Substitutions in a minibinder against a nuclear transport factor 2 family protein

The target is a nuclear transport factor 2 family protein from Staphylococcus kloosii, possibly one domain of it.

Target sequence: MNQAIKQQSDTETLSQFYAESFIAANLNGVNTGHKNETFQQMMHESYKYYRAIGTQEMKFLDVSVAKIDELHVIAHTTWQATYLKDDQEITIPFNAHYLLQIRQNKPVIFGWITGDEQQLLQEYGII

Starting binder, the first parent: MVRSASYEDDDGRIARLYFTSNGQISLVTYDPDDPDAERRAREELEDDAPVLTPRGLSRALAAR

Co-folded model of the target and the binder:
Amino acid sequence: MNQAIKQQSDTETLSQFYAESFIAANLNGVNTGHKNETFQQMMHESYKYYRAIGTQEMKFLDVSVAKIDELHVIAHTTWQATYLKDDQEITIPFNAHYLLQIRQNKPVIFGWITGDEQQLLQEYGII
Amino acid sequence: MVRSASYEDDDGRIARLYFTSNGQISLVTYDPDDPDAERRAREELEDDAPVLTPRGLSRALAAR
Repeated sequence: MNQAIKQQSDTETLSQFYAESFIAANLNGVNTGHKNETFQQMMHESYKYYRAIGTQEMKFLDVSVAKIDELHVIAHTTWQATYLKDDQEITIPFNAHYLLQIRQNKPVIFGWITGDEQQLLQEYGII
Repeated sequence: MVRSASYEDDDGRIARLYFTSNGQISLVTYDPDDPDAERRAREELEDDAPVLTPRGLSRALAAR
């Protein structure tokens, strides 16, 4: 019960950092989304997936920013994920590039560019 | 864990973005000569619980 409540609270907390419309891009294409009633379900499915593949830790390593104009910046981030597979810890670094719009000191994500996560997880034997 | 990066806004103030491992983002603007503002910005970050990045959203969007 407390674990499920915490997960749901984390999803609602994260929702405030997303714009009403957003674009996700990687080497496999571009997808669009809206912050509607399915958003919480998609976040929940993401948490479920990452638990199922053995994710133990997601560590934020570094960030740099590039100013585009008065309202827009790009945040280049580096992360490290640790997975437990067959009683072994496997650590994988990855990048994510966030498109941010900032109004009244409130940054929101309206897009992100990532690498090919599925290929990366396959290469390391996680999936 | 918290990381940050900054840029200069159009008014000449420092805008510093803070990121947490749980995916929270905050921004604080301050005068470059005000070291207390930078310290306060670091102290305002609330949660550092491990949470998944929006990479899983990319997967869910592609499945639709």

The structures here, and every gain or loss in binding, are computed predictions; nothing has been measured.

1. Q: The first mutant carries two substitutions, Y7F and S21L. In the parent, Y7 sits on the binder's first strand and packs against the target's V65, K67 and V73. S21, in a loop, only grazes the target's M58, F60 and W79. What happens when Y7 loses its hydroxyl and S21 becomes a large greasy residue?

A: Predicted binding is reduced, and the parent stays. The model doesn't settle on a trustworthy placement for either new side chain, so there are no new contacts to compare. The two changes came together, and the blame can't be divided between them.

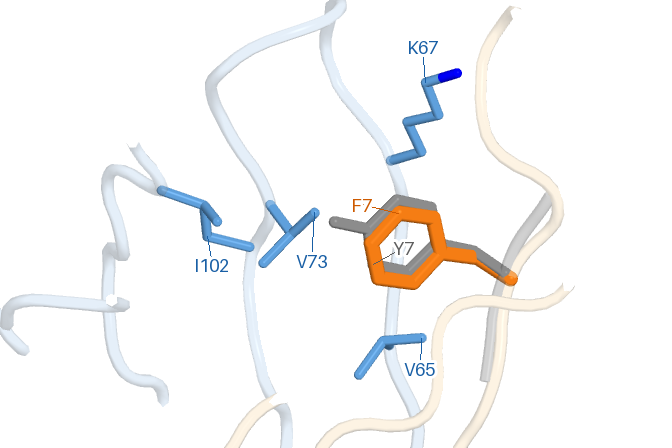
Close-up of Y7F beside the target's V65, K67, V73 and I102, with the old side chain in gray, the new one in orange and the target's residues in blue. Dashes in these pictures mark polar contacts in a single prediction; only those that persist from model to model count as bonds in the text.

2. Q: The next mutant has one substitution, A5M, also on the first strand. The parent's A5 rests its small methyl group against the target's V63, S64 and V65. Does a longer, flexible, nonpolar side chain do better there?

A: The calculation disfavors it, and the parent is kept. No reliable position emerges for M5. One plausible reading is that the longer chain is too big for a spot that alanine suits.

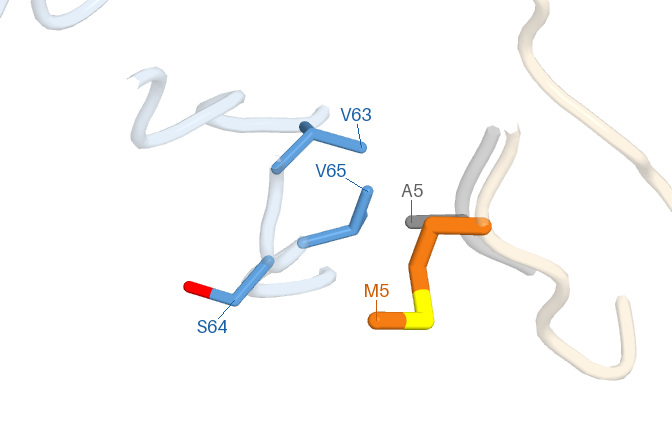
Close-up of A5M, with the target's V63, S64 and V65.

3. Q: Two substitutions come next, D10R and Q24Y. In the parent, D10 lies in a loop, where it forms a salt bridge with the target's K67 but also sits near the target's E70, which has the same charge. Q24, on the third strand, packs on the target's F17. What do a reversed charge and an added aromatic ring do?

A: Predicted binding is essentially unchanged, so the parent remains. R10 now lies against E70, and Y24 reaches T13 and L14 as well as F17. At position 10, losing the attraction to K67 may be offset by ending the repulsion from E70.

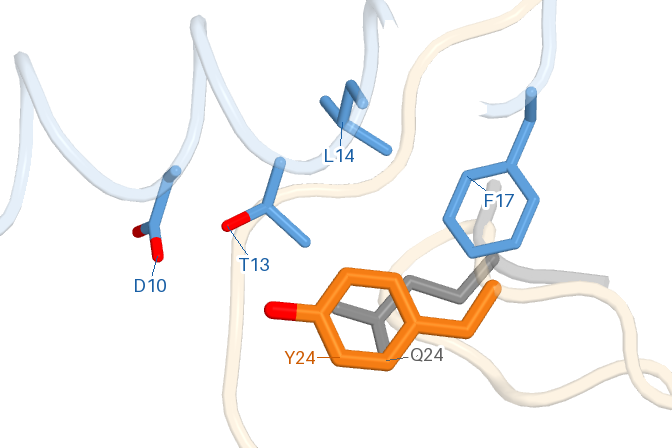
Close-up of Q24Y, showing the binder's own D10 position and the target's T13, L14 and F17.

4. Q: This mutant combines L27Y and R64Q. L27, on the third strand, packs on the target's I102, N105 and P107. R64, at the binder's C-terminal end, comes only loosely near the target's T38 and M42. How does the pair fare?

A: The modelled interface improves, and both substitutions are carried into a new parent. Y27 keeps all three of the leucine's contacts, while Q64 has no steady partner. Elsewhere, the binder loses hydrogen bonds made by E8 and T29, while R3 gains one to the backbone of the target's F60. Tyrosine may suit this mixed polar and nonpolar patch, but its share can't be separated from that of R64Q.

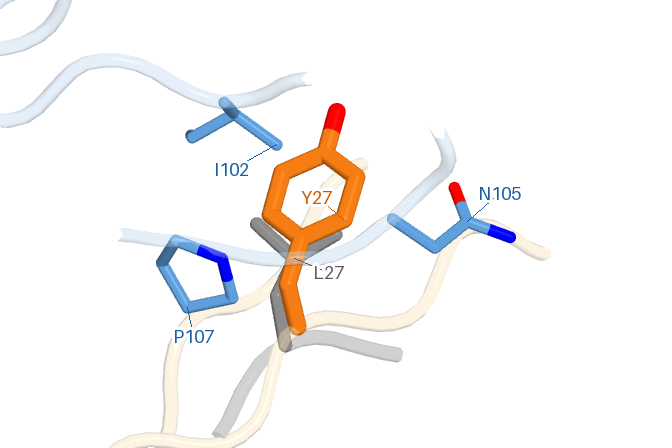
Close-up of L27Y against the target's I102, N105 and P107.

5. Q: I25A is tried alone. In the new parent, I25 on the third strand packs on the target's F17, P107 and I109. What if most of that side chain is removed?

A: The modelled interface deteriorates badly, and the parent stands. A25 keeps no steady contact with the target. The likely reason is simple: alanine is too small to replace the nonpolar surface that isoleucine buries here.

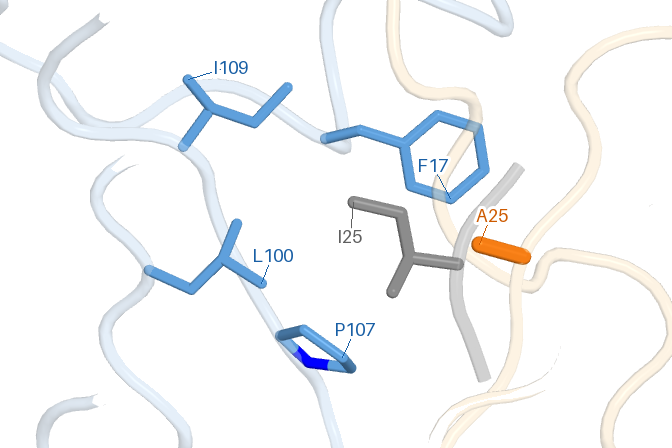
Close-up of I25A, with the target's F17, L100, P107 and I109.

6. Q: Two substitutions fall on the second helix, P54W and S58Q. The parent's P54 packs on the target's Y98 and W112, and its backbone hydrogen-bonds to W112. S58 also hydrogen-bonds to W112. Can two larger side chains take over?

A: Predicted binding is about the same, so the parent is retained. W54 packs on W79, Y98 and I109. Q58 hydrogen-bonds to Y18 and Y98 and packs on Y98 and W112. The new contacts may roughly pay for those given up, among them the backbone hydrogen bond from the binder's G56 to the target's Y50.

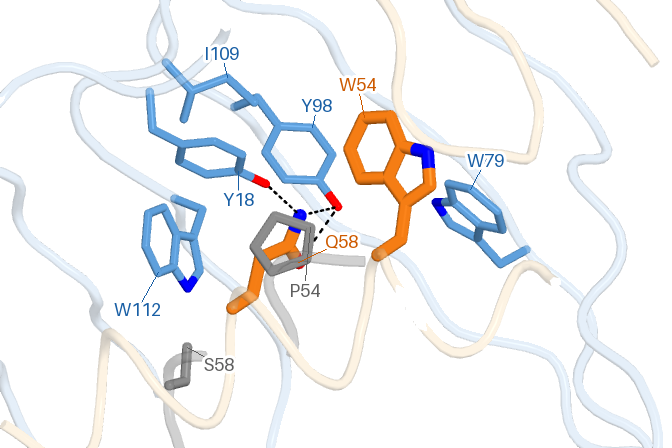
Close-up of P54W and S58Q, with the old binder laid onto the new pose and the target's Y18, W79, Y98, I109 and W112 drawn.

7. Q: L17F and F19Y change two neighbors on the second strand. In the parent, L17 packs on the target's V73, L100 and P107, and F19 packs on F60, V63, A75 and L100. Does a ring at 17 and a hydroxyl at 19 help?

A: The pair is strongly disfavored by the calculation, and the parent is unchanged. Neither new side chain can be placed with confidence. A polar hydroxyl among such nonpolar neighbors could be part of the problem, but the test doesn't separate it from the change at 17.

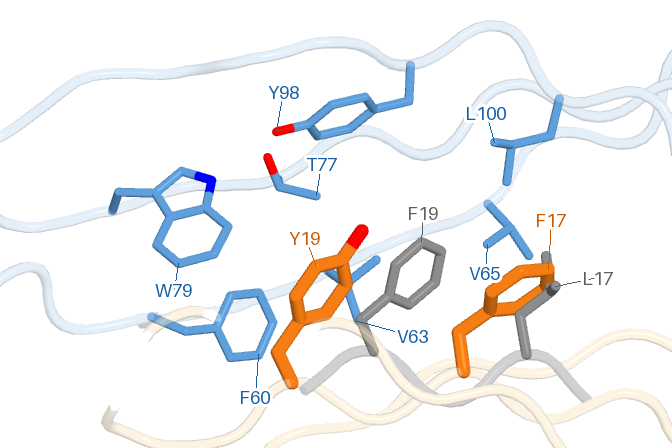
Close-up of L17F and F19Y among the target's F60, V63, V65, T77, W79, Y98 and L100.

8. Q: S6Q stands alone. S6, on the first strand, makes only marginal contact with the target's V65. What does a longer polar side chain do?

A: Predicted binding is reduced, and the parent keeps its serine. Q6 has the same marginal contact with V65 as before, so the contacts don't explain the loss.

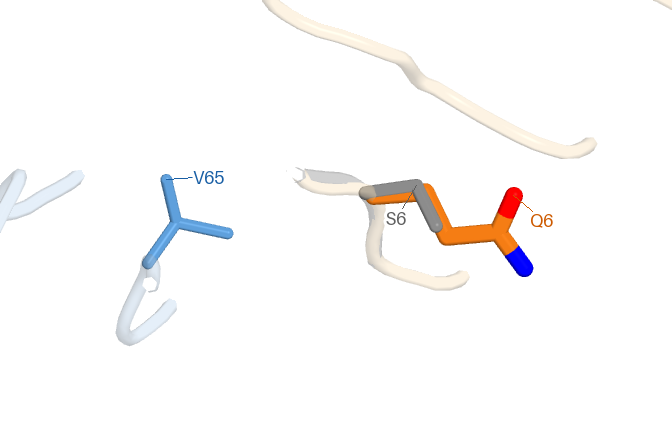
Close-up of S6Q near the target's V65.

9. Q: Three substitutions arrive together: S21A, V51P and R55Q. The parent's S21 barely reaches the target's F60 and W79. V51, in the loop before the second helix, packs on W79. R55, on that helix, packs on Y50, F94 and E117, with a hydrogen bond to Y83 and a salt bridge to E117. What is the net effect?

A: The modelled interface improves, and all three enter the new parent. A21 now packs on F60 and W79, P51 packs on M58, and Q55 packs on F94, T114 and E117 while hydrogen-bonding to E117. Losing a polar hydroxyl next to F60 and W79 may help, but the three effects can't be told apart.

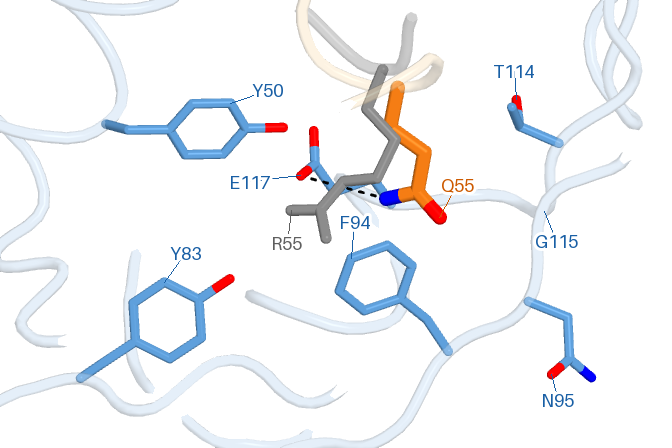
Close-up of R55Q, with the target's Y50, Y83, F94, N95, T114, G115 and E117.

10. Q: Position 25 is tested again, this time with I25M. In the current parent, I25 packs on the target's P107 and I109. Is a longer, more flexible nonpolar chain an improvement?

A: Predicted binding is much reduced, and the parent holds. Yet M25 touches more of the target than isoleucine did: F17, L100, P107 and I109. The local contacts therefore don't account for the result, though R3 does lose its hydrogen bond to the backbone of F60.

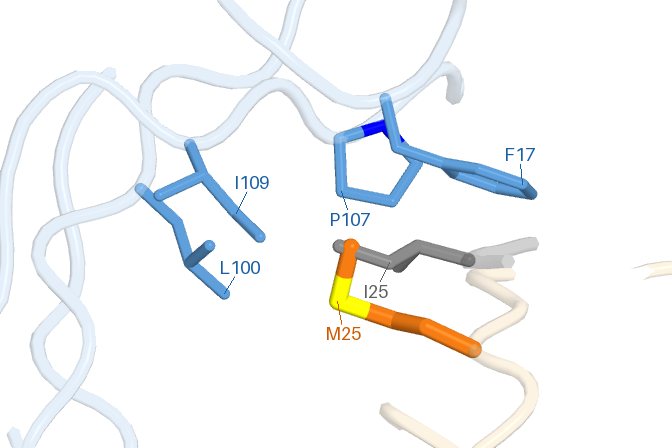
Close-up of I25M, with the target's F17, L100, P107 and I109.

11. Q: S58A removes one hydroxyl from the second helix. In the parent, S58 hydrogen-bonds to the target's W112. How much does that group matter?

A: A great deal, according to the calculation, which strongly disfavors the mutant; the parent stays. A58 only skims A24 and W112. The probable cause is the lost hydrogen bond, since alanine's side chain cannot form one.

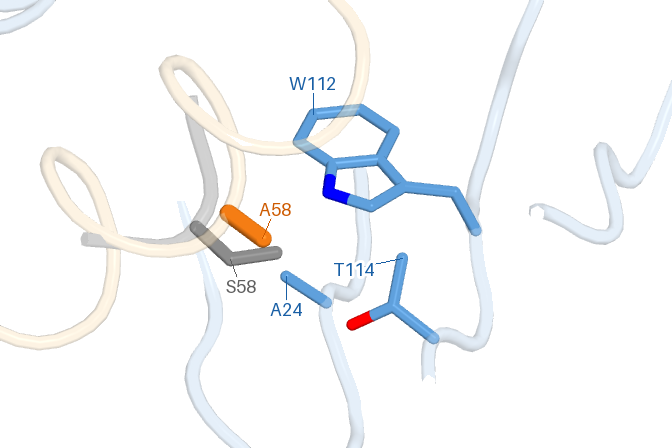
Close-up of S58A, with the target's A24, W112 and T114.

12. Q: E38L lies on the first helix, where the parent's E38 has no steady contact with the target. Can a substitution there matter?

A: The modelled interface improves, and L38 joins the new parent. It too has no steady contact with the target. The few shifts elsewhere, such as Q64 now packing on T38, don't clearly explain the gain.

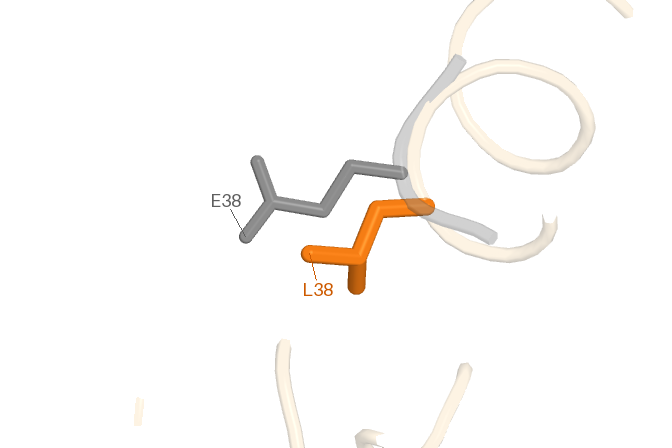
Close-up of E38L, where no target residue is near enough to be drawn.

13. Q: F19M and I25V are made together. In the parent, F19 packs on the target's F60, V63, V65, A75 and L100, while I25 packs on L100, P107 and I109. One substitution swaps a ring for a flexible chain; the other trims a nonpolar side chain slightly. What follows?

A: The calculation favors the mutant, and both substitutions are carried forward. M19 packs on F60 and Y98, and V25 on F17 and P107. Both positions stay nonpolar, which probably suits these neighbors, but neither change can claim the gain for itself.

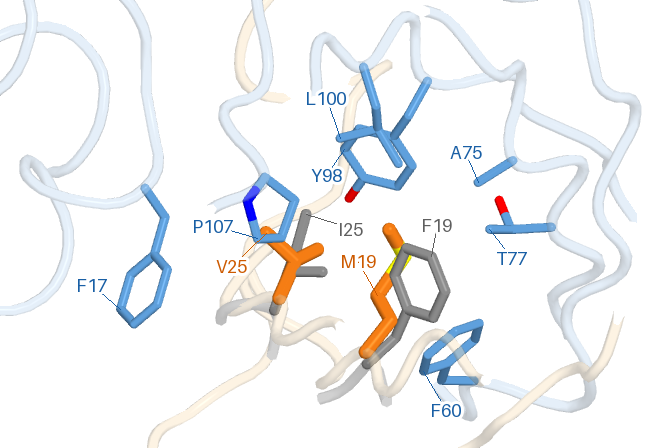
Close-up of F19M and I25V, with the target's F17, F60, A75, T77, Y98, L100 and P107.

14. Q: D10K returns to the loop position between two opposite charges. The parent's D10 has a salt bridge with the target's K67 and a hydrogen bond to the backbone of E70, but its charge matches that of E70's side chain. What does lysine do?

A: Predicted binding is unchanged within the calculation's resolution, so the parent stays. K10 packs on E70. As with arginine earlier, a better charge match with E70 may be cancelled by the loss of K67.

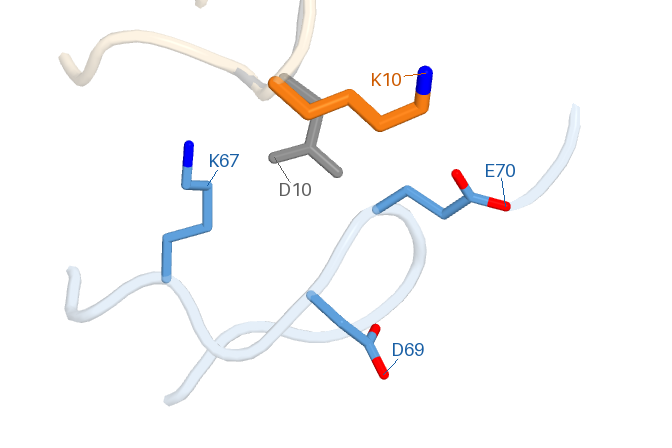
Close-up of D10K, with the target's K67, D69 and E70.

15. Q: L17F appears again, now with P54M. The parent's L17 packs on the target's V65, L100 and P107. P54 packs on W79, A96, Y98 and W112, and its backbone hydrogen-bonds to W112. Do two larger nonpolar side chains fit?

A: The modelled interface is much worse, and the parent is kept. Neither F17 nor M54 gets a dependable placement. Contacts can't say which substitution does the harm, or whether both do.

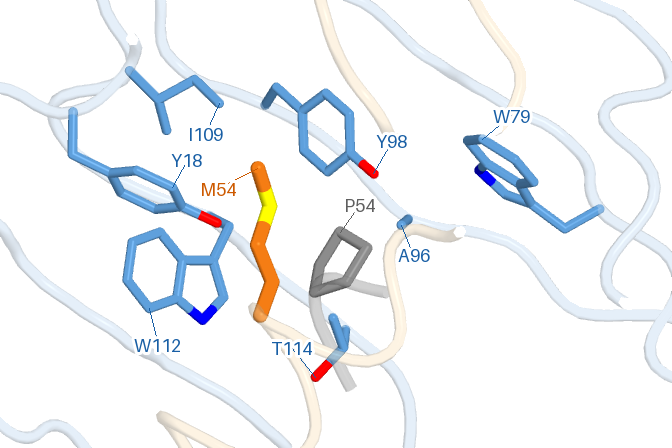
Close-up of P54M, with the target's Y18, W79, A96, Y98, I109, W112 and T114.

16. Q: M19R puts a positive charge on the second strand, where the parent's M19 packs on the target's F60 and Y98. Can arginine work there?

A: The calculation disfavors it heavily, and the parent remains. R19 has no confident position. A charged group is likely a poor match for this largely nonpolar patch.

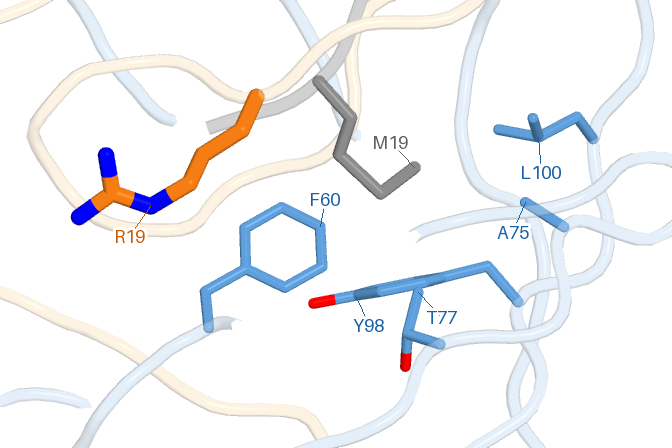
Close-up of M19R, laid onto the earlier design's pose, with the target's F60, A75, T77, Y98 and L100.

17. Q: N22T and P51V both alter loops. The parent's N22 packs on the target's L14, and its backbone hydrogen-bonds to Y18. P51 packs on M58. Are these side chains replaceable?

A: Predicted binding is reduced, and the parent is not replaced. T22 keeps both of asparagine's interactions, and V51 still packs on M58 while its backbone adds a hydrogen bond to Y47. The contacts at these positions give no reason for the loss, and the two substitutions aren't separated.

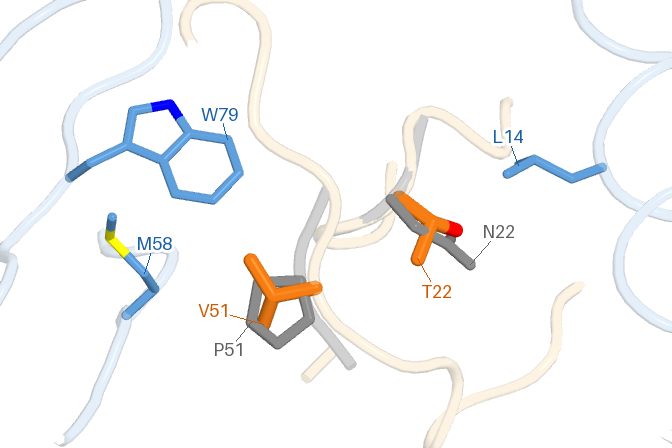
Close-up of N22T and P51V, with the target's L14, M58 and W79.

The overall best is the mutant that brought in F19M and I25V. Relative to the starting binder it carries F19M, S21A, I25V, L27Y, E38L, V51P, R55Q and R64Q, and its modelled interface is far better than the start's.

Final binder: MVRSASYEDDDGRIARLYMTANGQVSYVTYDPDDPDALRRAREELEDDAPPLTPQGLSRALAAQ

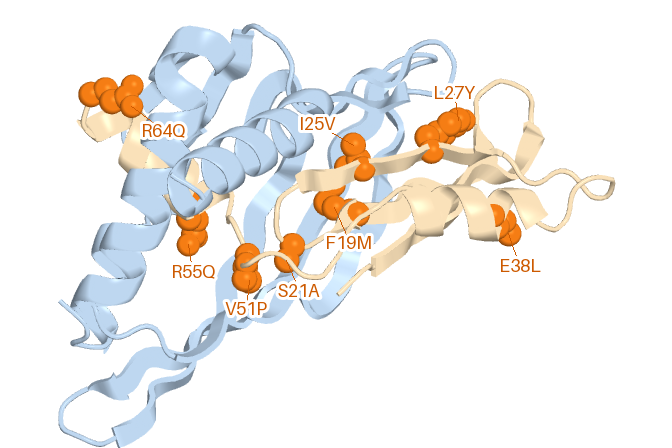
The whole final complex, with the target in pale blue, the binder in pale orange and the side chains that differ from the start as orange spheres.

What does this target want from a binder? The predictions favor nonpolar side chains of the right size on the binder's strands. Position 25, facing the target's F17 and P107, does best with valine or isoleucine; alanine and methionine, each tested alone, are both strongly disfavored. Position 19, near F60 and Y98, accepts methionine or phenylalanine but not arginine, and tyrosine also failed, though alongside L17F. Leucine is the safer choice at 17, since phenylalanine lost both times, each time with a partner. Position 5 favors small alanine over methionine. At 27, tyrosine came in with a gain it shares with R64Q.

On the second helix, position 58 needs a side chain that can hydrogen-bond: serine serves, alanine fails, and glutamine held even when paired with P54W. Proline at 54 packs among aromatic residues. Tryptophan there, with S58Q, brought no gain, and methionine, with L17F, did badly. Glutamine at 55 is a reasonable partner for E117, though its benefit was never isolated.

Position 10 tolerates either charge, because K67 and E70 pull in opposite directions. The predictions advise against putting charge into the nonpolar patch at 19, trimming position 25 to alanine, or removing the hydroxyl at 58. They also counsel humility: S6Q, I25M and E38L all changed the outcome in ways their contacts don't explain.